# What does a Paenibacillus methyltransferase domain ask of a minibinder?

Our target is a methyltransferase domain-containing protein from Paenibacillus, or possibly one domain of it. The site spans several strands and the neighbouring helices and loops, mixing hydrophobic and charged side chains.

Target sequence: MELNLAKQAHHFPEVQTFISEAYRVLKPGGRLQLIDNVVPEDAALGRFYNEVEKLRDPSHVRALPKSEWIQRLEHSGFRLEALICLAKPFEFASWCERAGLTQLERERVEAAFRQAPQASRDFFSIREEGGKLIGFTGEAAYLEAAKVRLDS

Starting minibinder, 74 residues: MRRRRESREESIRELMELDEEYDDYMIVRIIGADVSEEIRPIAARAVDAEGKVVVPPGDGADTLIIAIRRRRRR

The two are predicted to dock like this:
Amino acid sequence: MELNLAKQAHHFPEVQTFISEAYRVLKPGGRLQLIDNVVPEDAALGRFYNEVEKLRDPSHVRALPKSEWIQRLEHSGFRLEALICLAKPFEFASWCERAGLTQLERERVEAAFRQAPQASRDFFSIREEGGKLIGFTGEAAYLEAAKVRLDS
Amino acid sequence: MRRRRESREESIRELMELDEEYDDYMIVRIIGADVSEEIRPIAARAVDAEGKVVVPPGDGADTLIIAIRRRRRR
């Protein structure tokens, strides 16, 4: 029984654990800077993105909206100092190749994009040529947060 | 006096370049860390989770840059 649990000691994909560890190791006045893919605040758009990423890679850990990043950073004690949004284009063929998809898995992902609600098609700028999915555009965020000095 | 202060614009540019190089990763920079034994466990955990140490903590340096890949569970 105990041997089957040994592999659960590492939780850095668990975002809150990472944030808390970063806060712990910083001296007062220290800072955390990060860039990650983010999802829109609209729940349906966010679900669409995370669902297609999960189809592409079953190991996908949920991408967060910017508001949740802020909430989690502040929960661990950080003060947010900057948030900058960046468009992040994806070319569909290379995006699938990086995940090592089989033809069947690729077809499932393409079907999800083809069936995307119009709001998702507009937001993610889904591009098709000759009936083939060419690409889409997501969002990345740069965030900078500080550990406030205790005596100020 | 040879040390150059890093601006936010320079930090954004550096992390954006790393995000392009290490696509499918979250890029993280920790600035002003205690470079003692406590910072090393963060680097080791990143590597165990199939992440990478991009810039390890050096002598007298208090900066660490890591690329974190969120790993699926078995």
């Amino acid at each position: 029984m105990e041997l089957n649990l040994a592999k659960q000691a590492h939780h850095f994909p668990e975002v809150q654990t990472f944030i808390s560890e970063a806060y712990r190791v910083l001296k007062p006045g220290g800072r955390l800077q990060l860039i990650d893919n983010v999802v829109p605040e609209d729940a349906a758009l966010g679900r669409f993105y995370n669902e297609v990423e999960k189809l592409r890679d079953p190991s996908h850990v949920r991408a967060l909206p910017k508001s949740e990043w802020i909430q989690r950073l502040e929960h661990s004690g950080f003060r947010l100092e900057a948030l900058i949004c960046l468009a992040k284009p994806f070319e569909f063929a290379s995006w699938c190749e990086r995940a090592g998809l089989t033809q069947l898995e690729r077809e499932r992902v393409e079907a999800a994009f083809r069936q995307a609600p119009q709001a998702s098609r507009d937001f993610f700028s889904i591009r098709e040529e000759g009936g083939k999915l060419i690409g889409f555009t997501g969002e990345a965020a740069y965030l900078e947060a500080a550990k406030v000095r205790l005596d100020s | 006096m040879r040390r150059r202060r890093e601006s936010r614009e320079e930090s954004i540019r550096e992390l954006m370049e790393l995000d392009e190089e290490y696509d499918d990763y979250m890029i993280v920079r920790i600035i002003g860390a205690d470079v003692s034994e406590e910072i090393r466990p963060i680097a080791a955990r990143a590597v165990d989770a199939e992440g990478k140490v991009v810039v390890p903590p050096g002598d007298g340096a208090d900066t660490l840059i890591i690329a974190i890949r969120r790993r699926r569970r078995r």

Every structure and binding effect here is computed, with nothing measured at the bench. Each design is built from and compared with the best so far, which we call the working design.

## Design 1

Should we prioritize D19N/R70I when choosing which binders to make?

Prediction: No particular reason; binding is about unchanged, so we keep the starting sequence. Binder Asn19 turns a salt bridge with target Lys88 into a hydrogen bond. Binder position 70 trades its contacts, including a salt bridge to target Asp36, for packing against Glu14 and Val15, which may compensate.

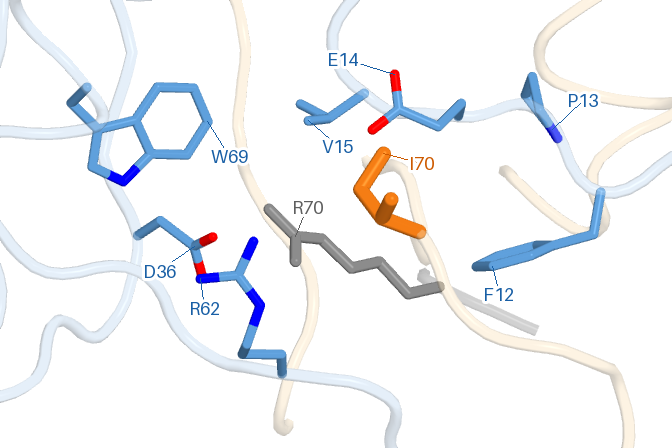
R70I near target Glu14, Val15 and Asp36, with the old side chain gray, the new one orange and target residues blue. In every panel, a dashed line is a polar contact in that particular model; the text follows the consensus of the predictions, so the two can differ.

## Design 2

Is D23E/R70E deleterious to binding?

Prediction: No, it is neutral, and the working design stands. The longer binder Glu23 pairs with target Arg56 as well as Arg98. Binder Glu70 gives up the salt bridge to target Asp36, so gain and loss may cancel.

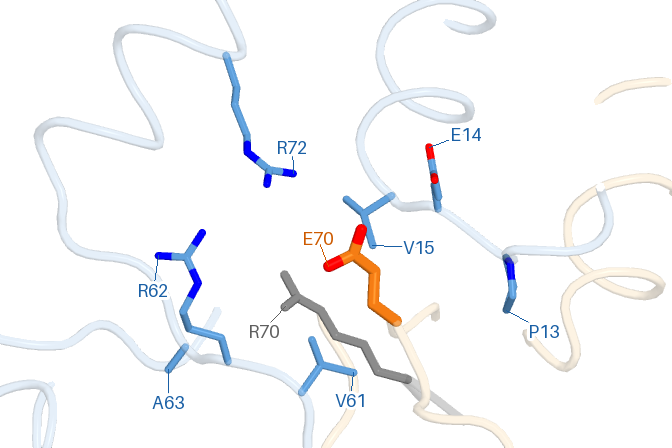
R70E beside target Glu14, Val15 and Val61.

## Design 3

Does the R29A/A49L variant hold onto the target as well as before?

Prediction: Yes, about as well, though we keep neither replacement. Binder Ala29 loses packing against target Gln33 but retains their backbone hydrogen bond, which needs no long side chain. Binder Leu49 newly reaches target Glu14 and Phe18.

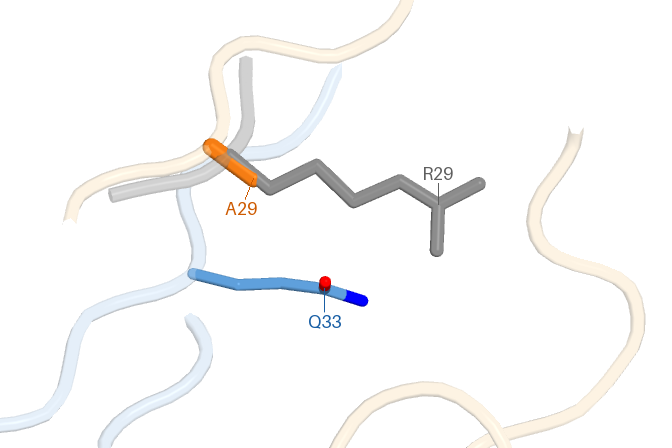
R29A opposite target Gln33.

## Design 4

Does R29A/I31F deserve priority?

Prediction: No, set it aside; binding falls. Binder Phe31 still touches target Gln33, but its backbone hydrogen bond to target Arg31 disappears. Since R29A is tolerated in design 3, the likelier cause is the bulky ring disturbing the pairing of binder and target strands.

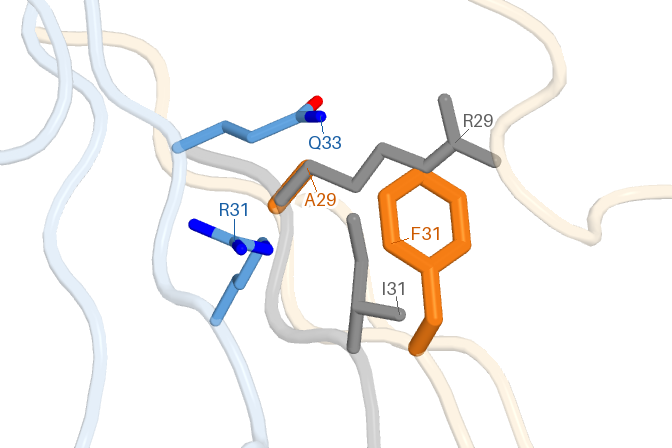
I31F and R29A with target Arg31 and Gln33.

## Design 5

Is L15H harmful to binding?

Prediction: Yes, harmful, so leucine stays. Both binder side chains lie against target Gln33, Leu34, Ile35 and Tyr142. With the neighbours unchanged, we can infer that polar histidine suits this largely hydrophobic patch less well.

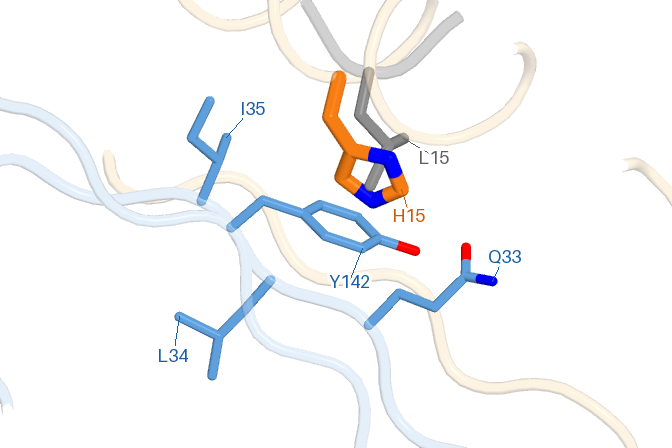
L15H among target Gln33, Leu34, Ile35 and Tyr142.

## Design 6

Does the A33P variant keep its grip on the target?

Prediction: Yes, and it grips better, becoming the working design. Binder Ala33 only grazes target Val25, Leu26 and Lys27, whereas proline rests against Lys27. Proline restricts the backbone and may steady this loop, although binder Gly32 loses its backbone hydrogen bond to that lysine.

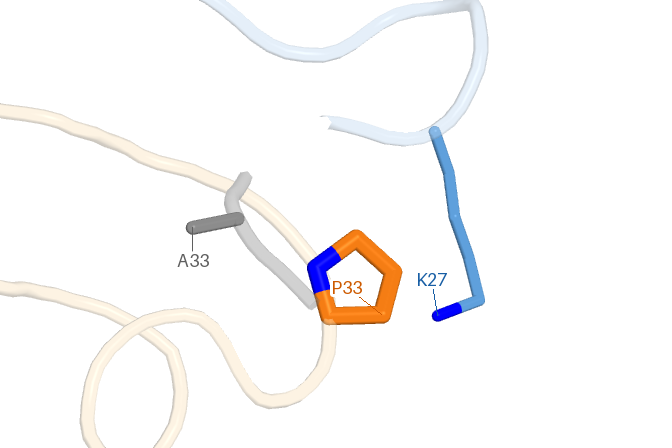
A33P beside target Lys27, with the old binder laid onto the new pose.

## Design 7

Should R8W/M26Y move up our list?

Prediction: No, drop it; binding weakens. Binder Trp8 offers target Glu144 a hydrogen bond in place of a salt bridge, and binder Tyr26 loses methionine's contact with target Leu34. Either loss could be responsible.

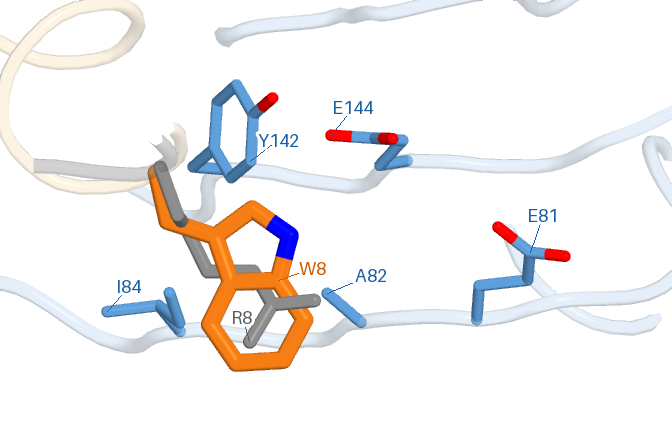
R8W near target Ala82, Ile84, Tyr142 and Glu144.

## Design 8

Is S11E/I39Y deleterious?

Prediction: Yes, severely, and we discard it. Binder Glu11 keeps the hydrogen bond to target Gln33 but brings negative charge close to Glu144. Binder Tyr39 loses isoleucine's contact with target Phe18, and the whole binder shifts. Repulsion and poor fit may both contribute.

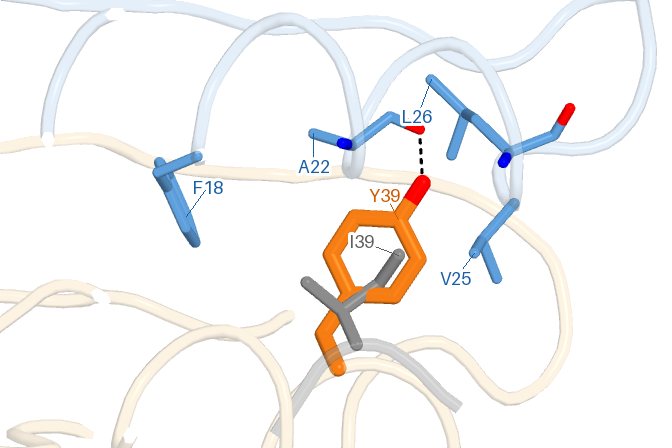
I39Y with target Phe18, Ala22 and Val25.

## Design 9

Does the R5D/D24H variant hold on as well as the working design?

Prediction: No, far less well, so we leave it. Binder His24 exchanges a salt bridge with target Arg56 for hydrogen bonds to Arg56 and Asp57. That lost charge pair may matter. Binder position 5 has no lasting target contact in either form, but we cannot rule out its charge reversal.

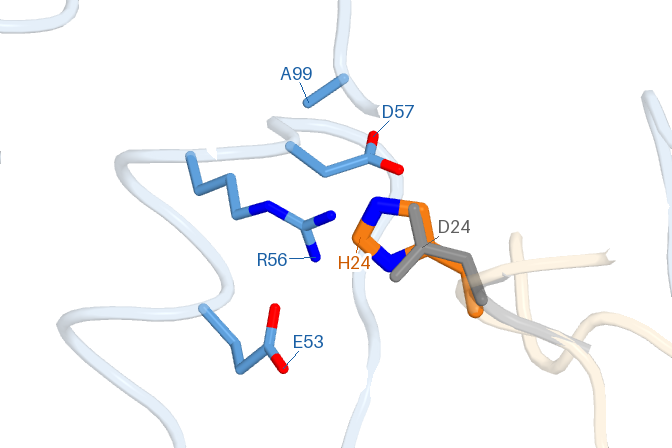
D24H among target Glu53, Arg56 and Asp57.

## Design 10

Should we favor I12V/R29P for synthesis?

Prediction: No, reject it; binding falls sharply, and the binder cannot be placed reliably. In the working design, binder Ile12 meets target Ile84, Leu86 and Tyr142, while binder Arg29 pairs with the backbone of target Gln33. Proline lacks an amide hydrogen and plausibly breaks the strand pairing, though the smaller valine may contribute.

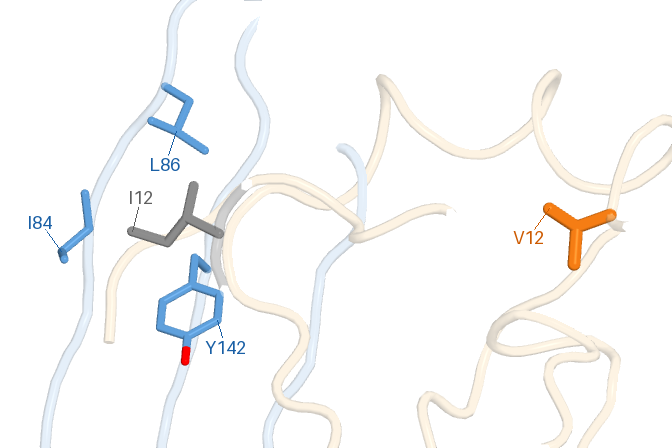
I12V near target Ile84, Leu86 and Tyr142, with the variant laid onto the earlier design's pose.

## Design 11

Does R5I/R29Q damage binding?

Prediction: No, it is neutral, and we carry neither forward. Binder Gln29 stops packing against target Gln33 but preserves the hydrogen bonding, backbone included. Binder position 5 still finds no steady partner.

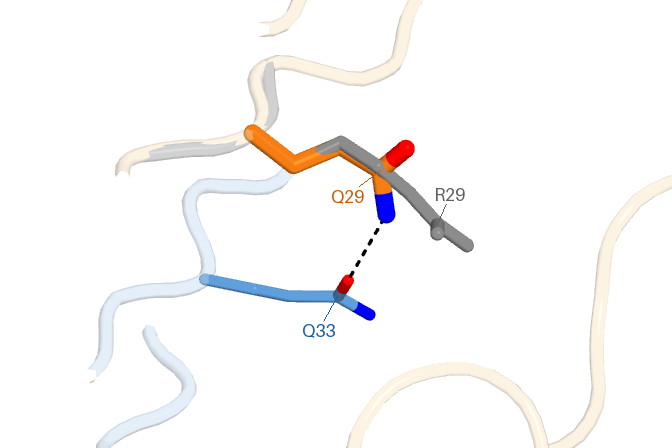
R29Q opposite target Gln33.

## Design 12

With M26H/A46I, is the target held as firmly as before?

Prediction: Yes, about as firmly; the working design stands. Binder His26 loses contact with target Leu34 but gains a hydrogen bond to Asp36, perhaps an even trade. Binder Ile46 lies against target Phe18, just as alanine does.

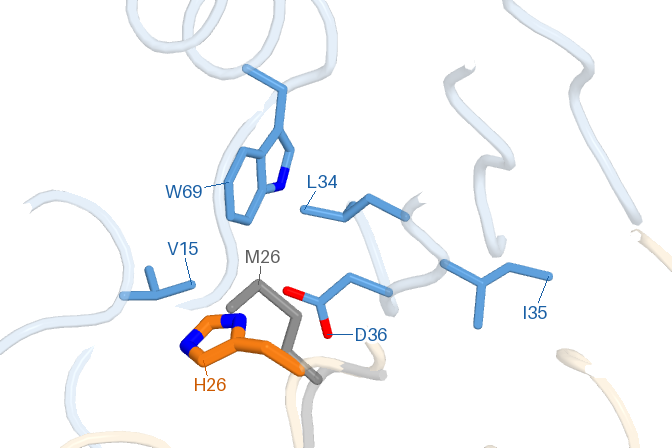
M26H among target Val15, Leu34, Asp36 and Trp69.

## Design 13

Is R8M/I27A worth prioritizing?

Prediction: No, pass it over; binding drops steeply. Binder Met8 loses contact with target Ile84 and the salt bridge to Glu144. Binder Ala27 keeps its backbone hydrogen bond to target Ile35 but no longer packs there. We cannot separate the two effects.

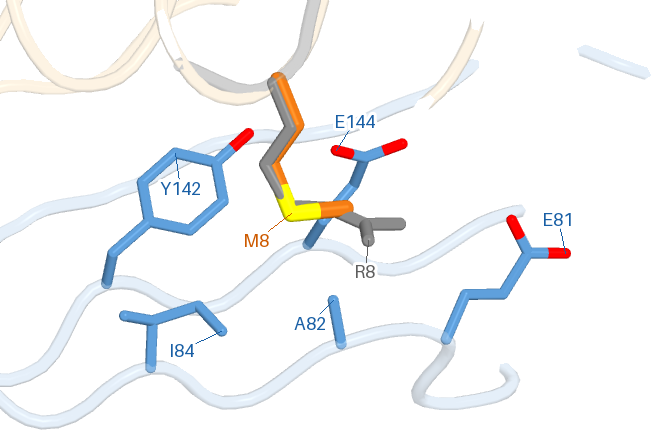
R8M near target Ala82, Ile84, Tyr142 and Glu144.

## Design 14

Is R8L/I12A detrimental to binding?

Prediction: Yes, detrimental, and neither is kept. Binder Leu8 cannot form the salt bridge to target Glu144, and binder Ala12 falls short of target Ile84 and Leu86. Every design lacking binder Arg8 fares worse, suggesting its charge matters, although each carries a second replacement.

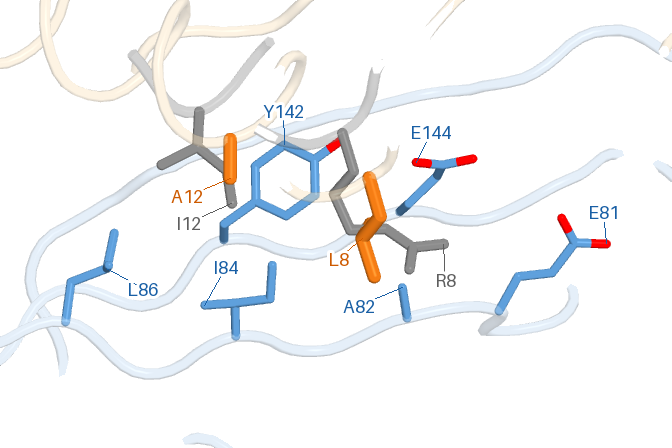
R8L and I12A with target Ile84, Leu86, Tyr142 and Glu144.

## Design 15

Does the M26L variant still hold on as well?

Prediction: Yes, about as well, so methionine stays. Binder Leu26 meets the same target residues, Val15, Leu34, Asp36 and Trp69. A hydrophobic side chain of similar size appears sufficient.

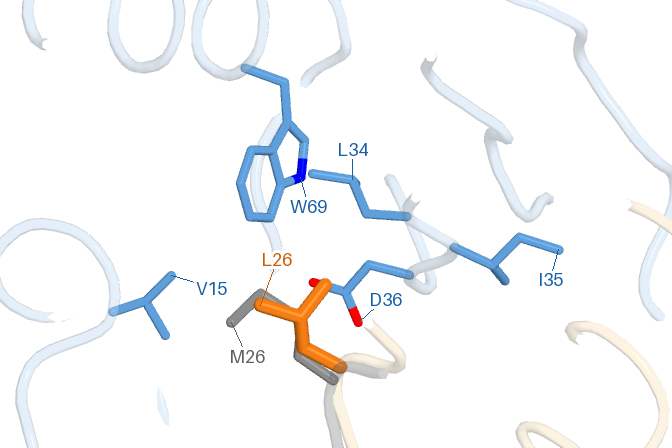
M26L among target Val15, Leu34, Asp36 and Trp69.

## Design 16

Should E38T/R70P be among the binders we make first?

Prediction: No, leave it out; binding falls greatly. Binder position 38 loses its salt bridge to target Lys27, position 70 loses its bridge to target Asp36, and the binder moves. Designs 1 and 2 tolerate losing the latter bridge, so suspicion falls on Thr38 or on proline's backbone constraint.

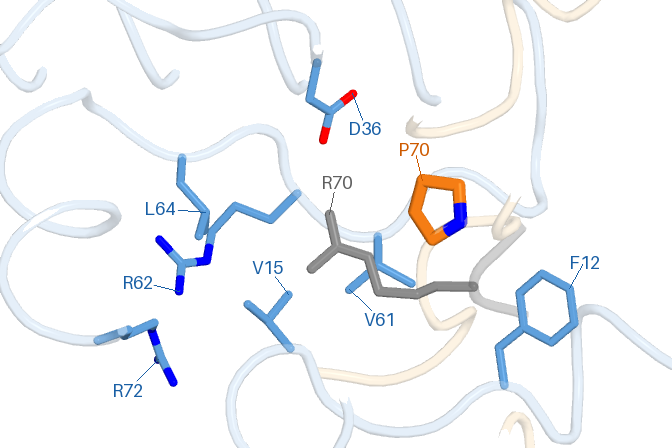
R70P near target Phe12, Asp36 and Val61.

## Design 17

Is E50D deleterious?

Prediction: No, it is neutral, and the working design is unchanged. Binder position 50 keeps its negative charge, and neither side chain makes lasting contact with the target.

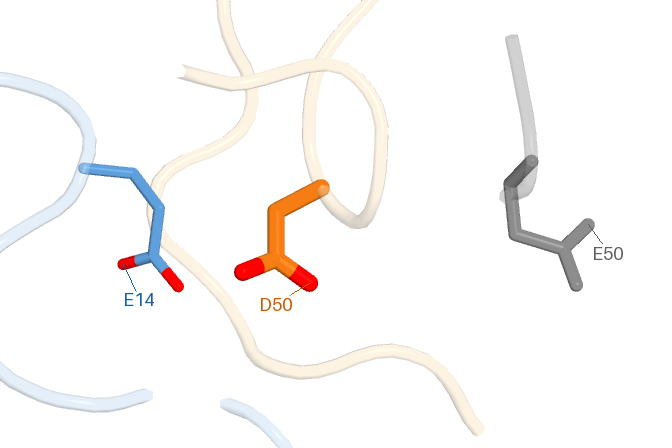
E50D and target Glu14, with the old binder laid onto the new pose.

## Design 18

Does the E50D/K52Y variant hold onto the target as well as before?

Prediction: Yes, and even better, so both replacements join the working design. Because E50D alone is neutral, the gain points to K52Y, at least alongside binder Asp50. Neither position steadily touches the target, and the contacts do not explain the improvement.

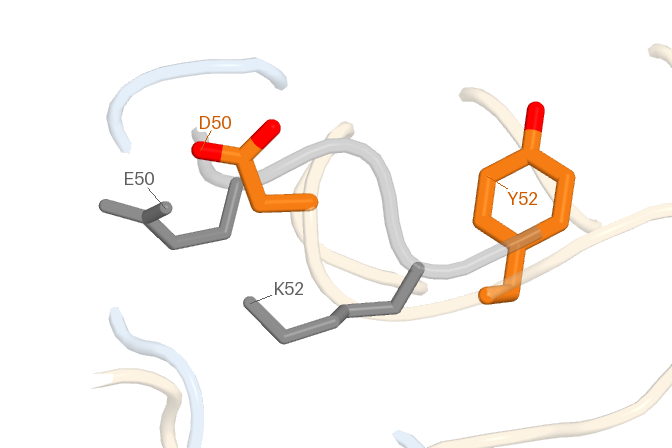
K52Y and E50D, with no target residue close enough to draw.

## What does this target want from a binder?

The best design overall carries A33P/E50D/K52Y and is predicted to bind far better than the start, with a confidently modelled interface.

Final sequence: MRRRRESREESIRELMELDEEYDDYMIVRIIGPDVSEEIRPIAARAVDADGYVVVPPGDGADTLIIAIRRRRRR

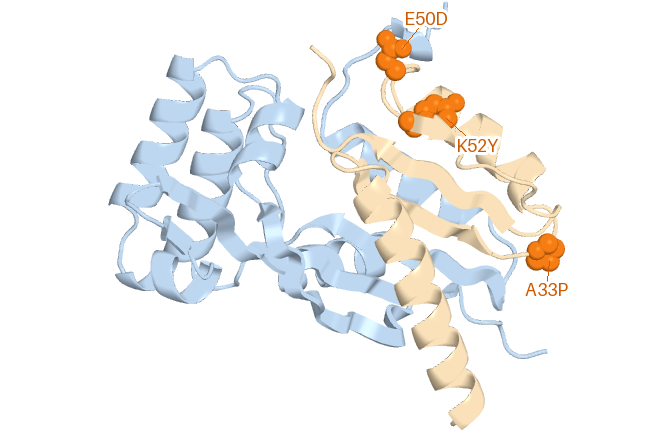
The final complex, with the target pale blue, the binder pale orange and side chains that differ from the start as orange spheres.

The predictions favor a binder strand whose positions 27, 29 and 31 pair with the backbone of target Ile35, Gln33 and Arg31. Binder position 29 accepts arginine, alanine or glutamine, and position 26 accepts methionine, leucine or apparently histidine.

On either side, they favor aliphatic packing. Binder Ile12 and Leu15 cover the patch around target Tyr142, while binder Ile39 and Ile42 meet target Phe18 and Val25. Opposite charges complete the interface: binder Arg8 with target Glu144, binder Asp24 with target Arg56, and binder Glu38 with target Lys27. Binder Pro33 at the rim and Tyr52 away from the contact surface are also favored.

The predictions argue against histidine at binder position 15. With less certainty, because the replacements come in pairs, they also discourage proline at 29 or 70, large rings at 31 or 39, an acid at 11, shrinking Ile12 or Ile27, and giving up those charge pairs.